# Side-chain changes in a nanobody against Microviridae putative VP5

The target is putative VP5 from Microviridae: MRLEKEMVPLRLYSIYDSKAEQFSPPQVYHNDMLALRAFEGIVNDDKMLIKKYPEDFTLYYVGNLGDSDGRYYVENCDESRIPVMVGRAIEYVQTVDNDSTK

The starting nanobody, numbered sequentially along its chain, is: QWQLVESGGGLVQAGGSLRLSCTASGRTLSNYYIGWYRQTAGNEREWVAYILRAGRAFYADSVKGRFTISRDNAKNTVYLQMNSLKPEDTAVYYCAADDGSYPPSYYEIKYLSWGQGTPVTVSS

The predicted pose of the binder on its target:
């Protein structure tokens, strides 16, 4: 039997590119913490355009997908509130430290 | 094999404060995402706080406004400042490290390493 767990929201997050004026296909996370952890990884990936131009990219919450019925919805039933800014890429850029194990 | 080490636990009166430290030898903690967890006997570890490498911090509702997670990269240390302590905060406190090698699932962070724990007792 699978370990019992509270129903986990399928929150949808998308990265907006202000120069392209486009939102990315969304990614799913339970909450903003997980989404921002993943976003920080993307922002600092040398292979990603975001690292070169972090001022142009912003992470947004764009709604939920119902995990039992597949319906799109917005928490608190107010679609005028999306997209909700979660974080700006420029705030998550890091300088790589010298790790003694590298 | 590298190790995380927690310190700073102990016995404190309700309303008091403690500062826990999480350190590592042989690793630069500024390269890691760090979480604090706590556990009482017979229960699963409960998430307390999490800090991104860039410094953005997150807290469980039960500790918001009372606990602060922070980094001091010059000392290679992550702290958990615990203020206004309550008997319900009594637990063994663990730090855990994630280096970004594994993407998070949509439910949880995958940690590479855990400390041994530091006990905290808050007396009434």
């Amino acid at each position: 039997m699978r370990l019992e767990k509270e129903m986990v929201p399928l929150r949808l997050y998308s990265i907006y590119d202000s120069k392209a004026e486009q939102f990315s296909p969304p990614q799913v996370y339970h909450n903003d913490m997980l989404a921002l952890r993943a976003f920080e990884g993307i922002v600092n990936d040398d292979k990603m355009l975001i690292k070169k131009y972090p001022e142009d990219f912003t992470l947004y919450y764009v709604g939920n997908l119902g995990d039992s019925d597949g319906r799109y919805y917005v928490e608190n039933c107010d679609e005028s509130r999306i997209p909700v800014m979660v974080g700006r890429a420029i705030e998550y850029v890091q300088t790589v430290d010298n790790d003694s194990t590298k | 094999q590298w190790q995380l080490v927690e310190s700073g636990g102990g016995l404190v009166q309700a309303g008091g404060s403690l500062r826990l430290s999480c350190t590592a030898s042989g690793r630069t903690l500024s390269n890691y995402y760090i979480g604090w967890y706590r556990q009482t006997a017979g229960n699963e570890r409960e998430w307390v706080a999490y800090i991104l490498r860039a410094g953005r911090a997150f807290y469980a509702d039960s500790v918001k406004g009372r606990f602060t997670i922070s980094r001091d990269n010059a000392k290679n240390t992550v702290y958990l400042q615990m203020n206004s302590l309550k008997p319900e905060d009594t637990a063994v406190y663990y730090c855990a490290a994630d280096d970004g090698s594994y993407p998070p699932s949509y439910y949880e962070i995958k940690y590479l390493s855990w400390g041994q724990g530091t006990p905290v007792t808050v007396s009434s």

All structures and outcomes here are computed rather than measured, with each effect derived by comparing predicted interfaces.

## CDR1 and CDR2 at the target helix

Trial 1 makes S30K and L52W. The binder's S30 only grazes target Q94, while L52 sits against target L36, R37 and Y92. If these changes are made, binding is likely to be far poorer. No reliable pose emerges. Tryptophan may be too bulky for the leucine's site, although the lysine could also contribute.

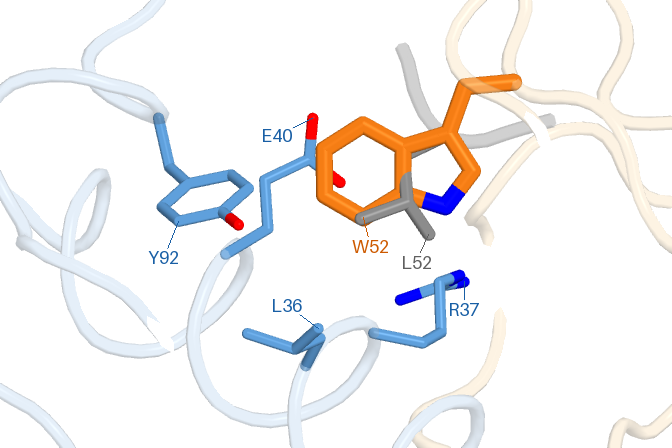
L52W beside target L36, R37, E40 and Y92, with the old side chain gray, the new one orange and target residues blue. Each close-up shows one of several predicted models, with close polar atoms joined by dashes; a bond that most other predictions lack is treated as absent in the text.

Trial 2 pairs Y33F with L52F, replacing the same leucine. Y33 lies against target R37 and E40 and hydrogen-bonds to the latter. With this pair, the binder is predicted to hold the target less firmly. F33 keeps the packing but cannot form the bond, and F52 adds target E40 to the leucine's contacts. Binder R56 gains a salt bridge to target E91, while P104 leaves target R37. Crowding at 52 is again plausible.

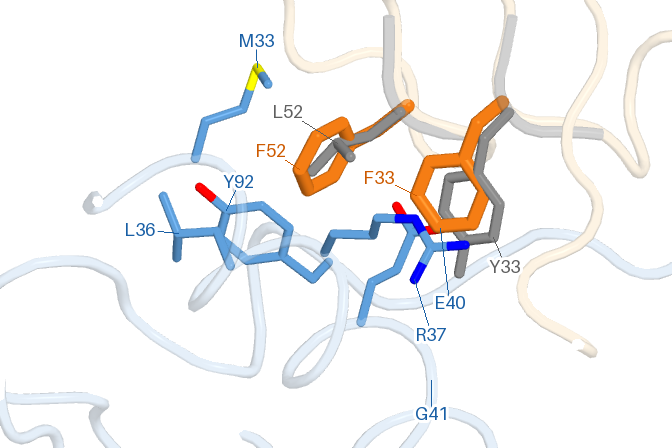
L52F and Y33F near target L36, R37, E40 and Y92.

## The target strand and the interface rim

Trial 3 makes Y33H and Y106R, still on the starting design. Y33 touches target R37 and E40, while Y106 in CDR3 rests on target V28 and Y29 and shares a backbone hydrogen bond with target H30. For this variant, binding is expected to increase, and it becomes the parent.

H33 touches only target E40, without the hydrogen bond, and R106 keeps target V28 and H30. Binder R56 gains a bond to the backbone of target V86, while the backbones of binder R53 and A54 lose theirs to target E40. The loops may settle more favorably, but neither change can be credited alone.

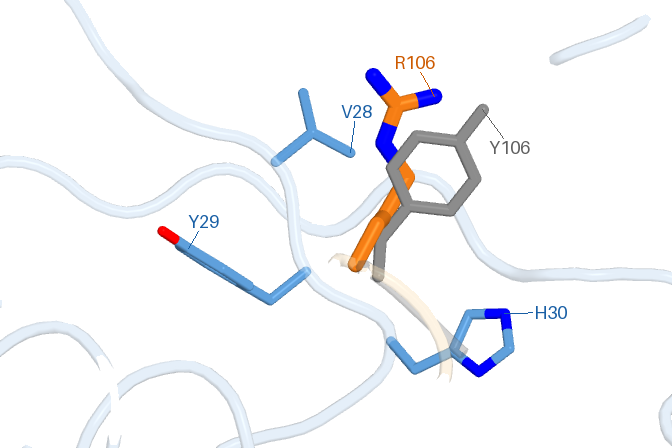
Y106R beside target V28, Y29 and H30.

Trial 4 combines Y102G with the reversion R106Y. The Y102 backbone bonds to target R37, and R106 contacts target V28 and H30. If we introduce both, we should expect looser binding. Y106 regains target Y29, but G102 makes no lasting contact. Glycine's flexibility may unsettle the loop, or the reversion may undo part of the earlier gain.

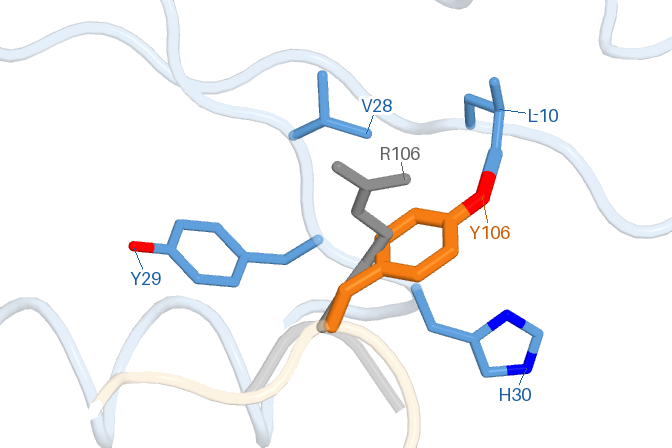
R106Y near target V28, Y29 and H30.

Trial 5 makes R27T and A54K. R27 in CDR1 brushes target T101, and A54 in CDR2 leans on target Y92. If these changes are made, binding is likely to be comparable, so the parent stays. T27 has no stable contact, while K54 keeps target Y92 and bonds to the backbone of target V93. A bond at the rim may gain little over one to water.

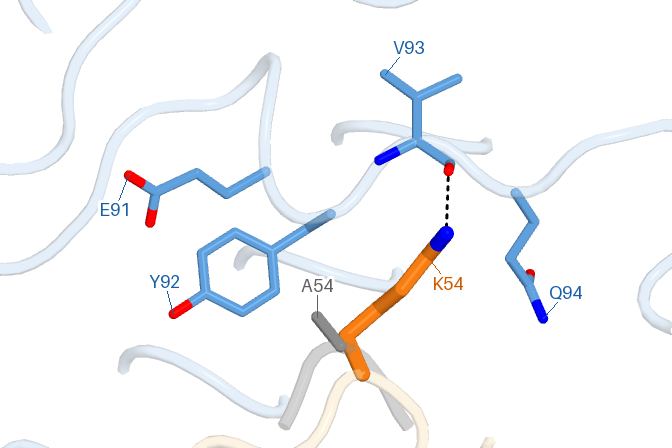
A54K beside target E91, Y92, V93 and Q94.

## Salt bridges and packing along the helix

Trial 6 makes R53N and Y107L. R53 forms a salt bridge with target E40 and touches target Q94, while Y107 rests on target H30. With these changes, the binder is predicted to hold the target far less firmly. The complex cannot be modelled with confidence. Losing the positive charge opposite target E40 is a plausible cause, though the leucine's effect is not separated from it.

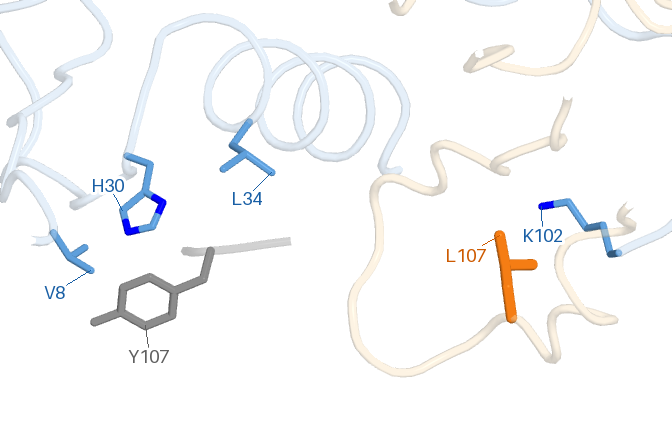
Y107L laid onto the parent's pose, near target V8, H30, L34 and K102.

Trial 7 makes Y50E and D98E. Y50 lies against target M33, and D98 forms a salt bridge with target R37. For this variant, binding is expected to fall far below the parent's. Both glutamates keep those partners, although binder L52 loses target Y92. The likely issue is contact quality: a carboxylate is costly to desolvate beside methionine, and the longer acid at 98 may fit less comfortably.

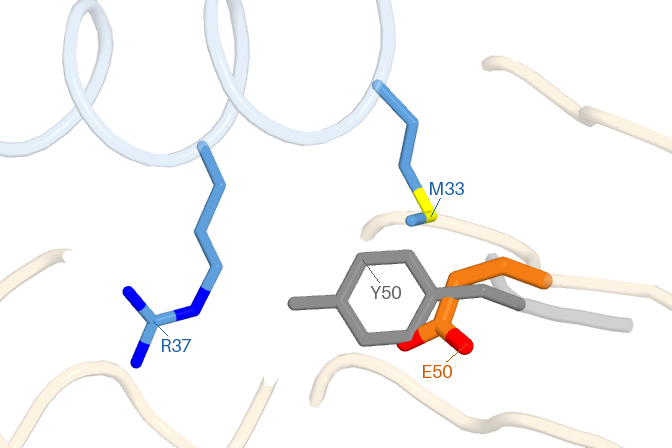
Y50E beside target M33 and R37.

Trial 8 makes L52K and S105D. L52 nestles among target L36, R37 and Y92, whereas S105 only skims target Y29 and L34. If we introduce both, the prediction is much looser binding. There is no dependable pose to inspect. Lysine would put a positive charge in a largely nonpolar site next to an arginine, which seems unfavorable whatever the aspartate does.

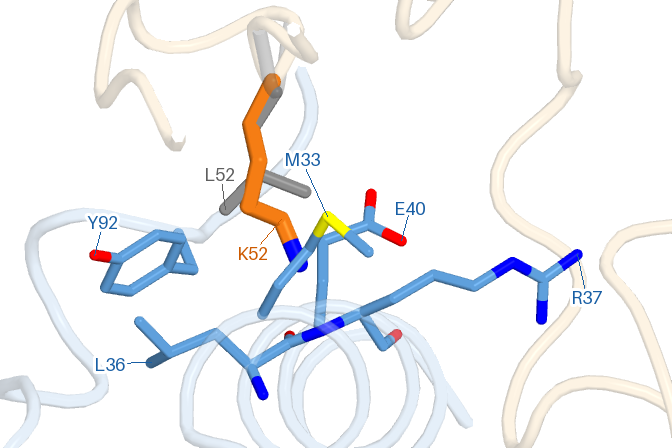
L52K laid onto the parent's pose, near target L36, R37, E40 and Y92.

Trial 9 makes R56Q and F58I in CDR2. R56 touches target L36 and bonds to the backbone of target V86, while F58 covers target D32, M33 and L36. If these changes are made, binding is likely to be far poorer. Q56 turns to target Y92 and the E91 backbone, I58 loses target D32, and neighboring contacts rearrange. Glutamine may lack the necessary reach, and isoleucine's branch close to the backbone may fit awkwardly.

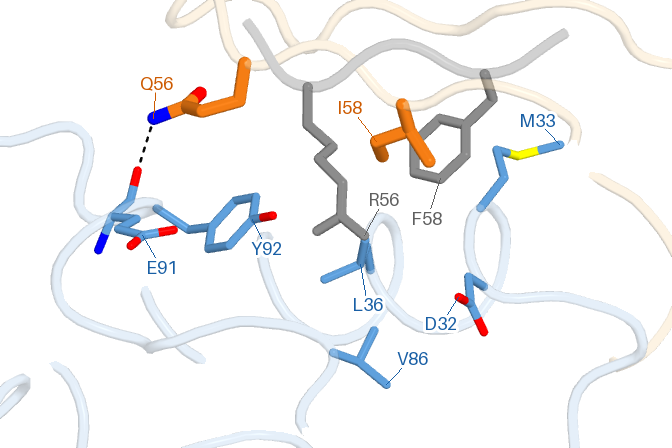
R56Q and F58I with target D32, M33, L36, V86, E91 and Y92.

## CDR3 between the helix and the strand

Trial 10 makes Y102F and I109F. Y102 bonds through its backbone to target R37, and I109 sits against target M33, L34 and R37. With both phenylalanines, the binder is predicted to hold the target far less firmly. These local contacts survive, but binder P104 loses target A38, and binder R106 loses target V28 and H30. Extra bulk at 109 may lever the loop away, though the missing hydroxyl at 102 could matter too.

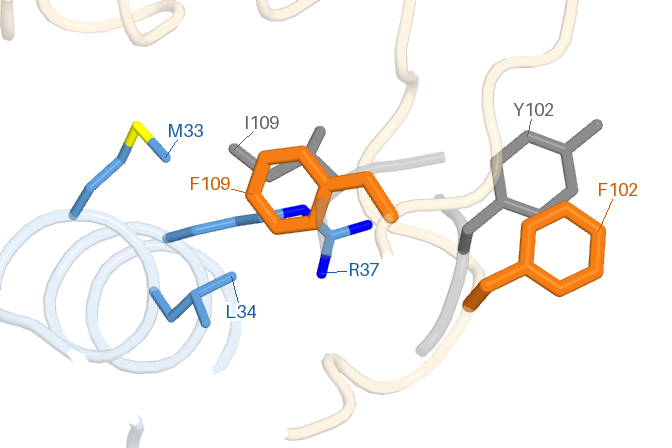
I109F and Y102F near target M33, L34 and R37.

Trial 11 makes P104R and R106F. P104 rests on target A38, and R106 contacts target V28 and H30. For this variant, binding is expected to drop sharply relative to the parent. R104 finds no lasting partner, F106 keeps only the backbone bond to target H30, and binder H33 comes off target E40. Proline's compact, rigid ring may shape the loop in a way arginine cannot.

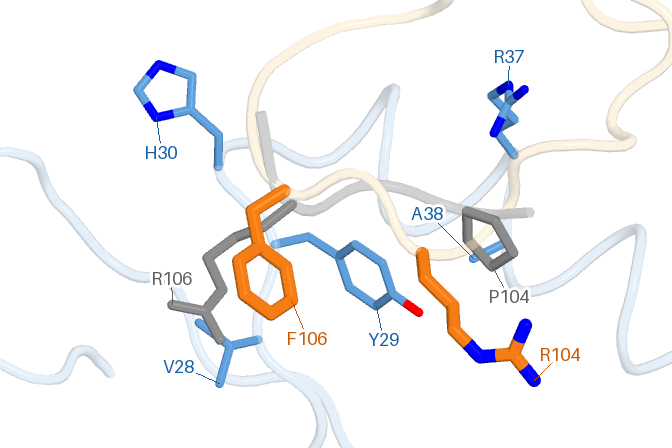
R106F and P104R with target V28, Y29, H30, R37 and A38.

Trial 12 makes D98P and P104L, replacing the salt-bridge partner of target R37 and the proline against target A38. If we introduce both, we should expect much looser binding. No trustworthy pose results. The changes remove a charge pair and relocate a backbone constraint, and either could disrupt CDR3.

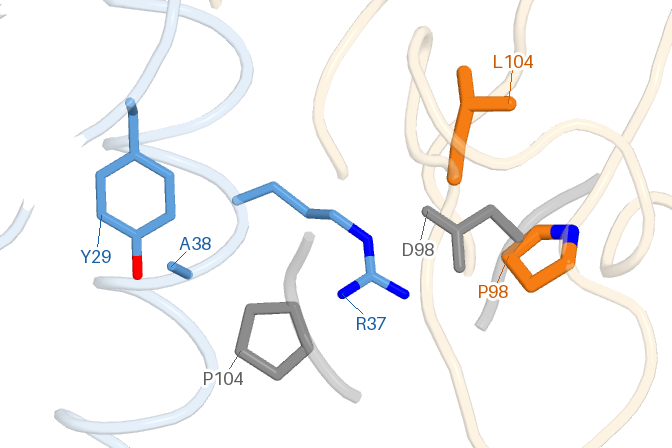
P104L and D98P laid onto the parent's pose, near target Y29, R37 and A38.

Trial 13 makes R53S and I109E. R53 pairs with target E40 and touches target Q94, while I109 meets target M33, L34 and R37. If these changes are made, binding is likely to be far poorer. The pose shifts: S53 hydrogen-bonds to target E40, E109 has no stable contact, and CDR3 loses target V28, H30 and A38. The cost may come from the lost salt bridge, the charge facing a hydrophobic patch, or both.

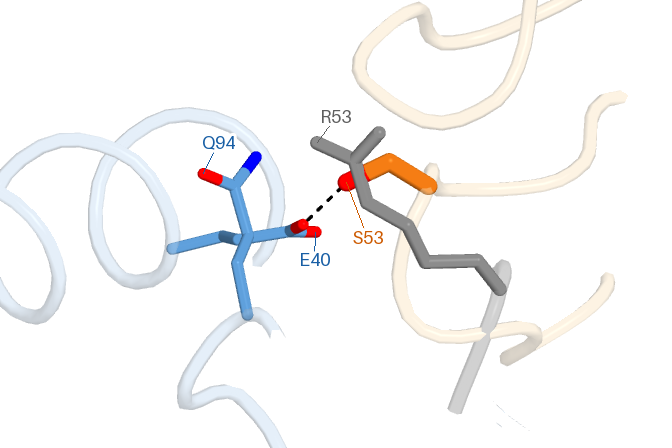
R53S beside target E40 and Q94.

## The surface around target H30 and M33

Trial 14 makes F58L and Y107T. F58 covers target D32, M33 and L36, and Y107 leans on target H30. With this pair, the binder is predicted to hold the target more firmly, and the variant becomes the parent.

L58 keeps the same partners, while T107 only brushes target V8, H30 and L34. Binder H33 gains a hydrogen bond to target E40, binder Y50 reaches target R37, and binder L52 trades target R37 for E40. The smaller side chains may let the binder seat better on the helix, though their separate contributions are unknown.

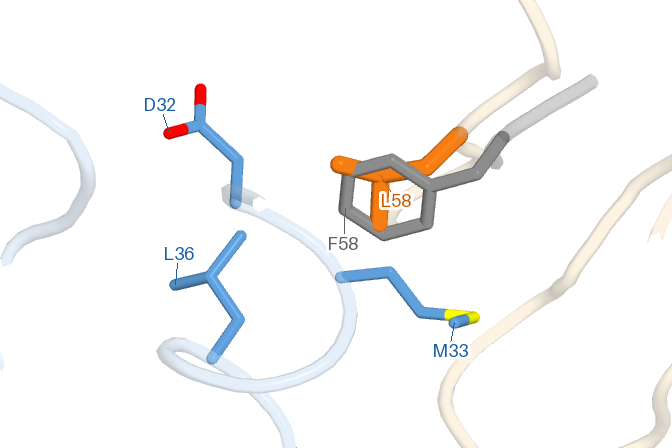
F58L beside target D32, M33 and L36.

Trial 15 makes Y50A and S101D. Y50 now lies against target M33 and R37, and S101 grazes that arginine. For this variant, binding is expected to decrease greatly relative to the parent. Its placement on the target is uncertain. Losing the aromatic surface at 50 is a likely cause, consistent with the variant carrying Y50E, but neither trial isolates it.

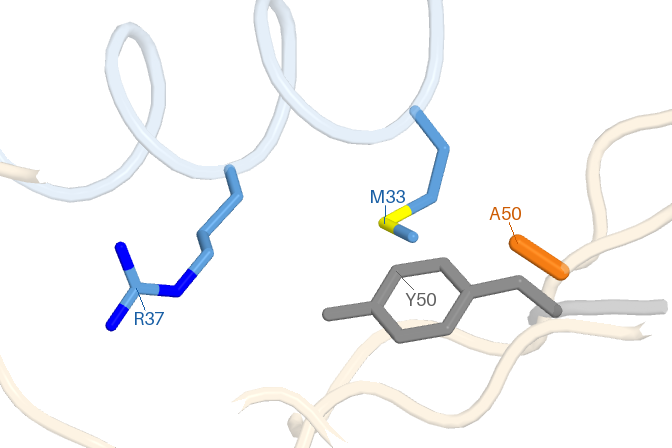
Y50A beside target M33 and R37.

Trial 16 makes Y102S and R106G. Y102 has its backbone bond to target R37, and R106 contacts target V28 and H30. If we introduce both, the prediction is looser binding. S102 keeps its bond, but G106 only skims target H30 and L34, and the helix contacts gained in trial 14 disappear. Even a backbone bond may need a side chain to steady it.

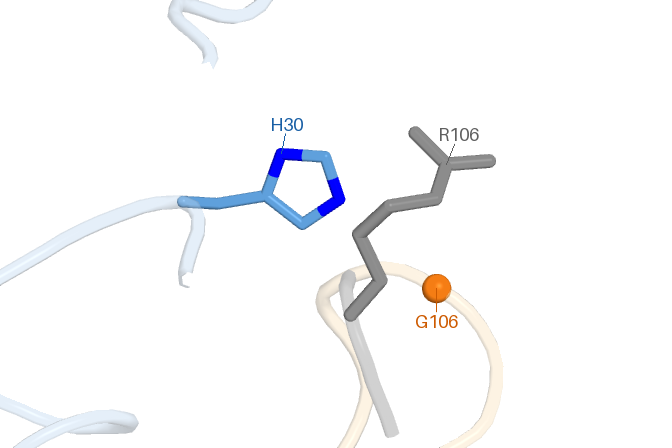
R106G near target H30, with the parent laid onto the variant's pose.

## What this target wants from a binder

The best design comes from trial 14, carries Y33H, F58L, Y106R and Y107T, and is predicted to bind far better than the start, with a confidently modelled interface: QWQLVESGGGLVQAGGSLRLSCTASGRTLSNYHIGWYRQTAGNEREWVAYILRAGRALYADSVKGRFTISRDNAKNTVYLQMNSLKPEDTAVYYCAADDGSYPPSRTEIKYLSWGQGTPVTVSS

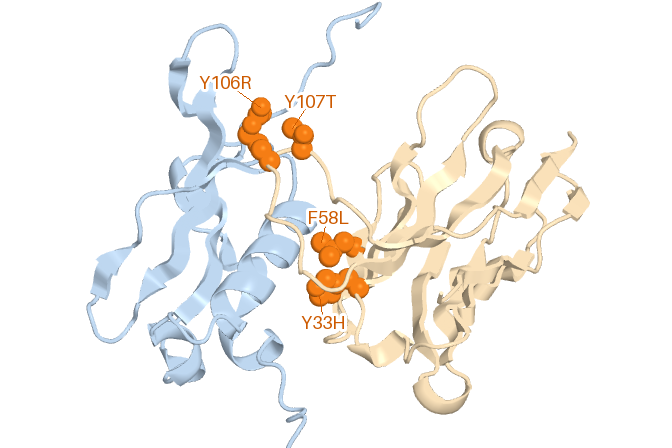
The final complex, with the target pale blue, the binder pale orange and side chains that differ from the start as orange spheres.

The predictions favor hydrophobic cover for target M33, L34 and L36, supplied by binder W47, Y50, L52, L58 and I109. They prefer an aromatic ring at 50 and medium aliphatic side chains at 52, 58 and 109. Around this core they favor complementary polar groups: binder D98 opposite target R37, binder R53 and H33 opposite target E40, and a long R56 reaching target V86 and Y92.

In CDR3, they favor keeping Y102, P104 and R106, which meet target R37, A38 and the V28 to H30 stretch, respectively. They disfavor variants with larger rings at binder 52 or 109, charges at 50, 52 or 109, glycine at 102 or 106, or either salt bridge removed. Since every trial changes two residues, these preferences for single positions remain inferences.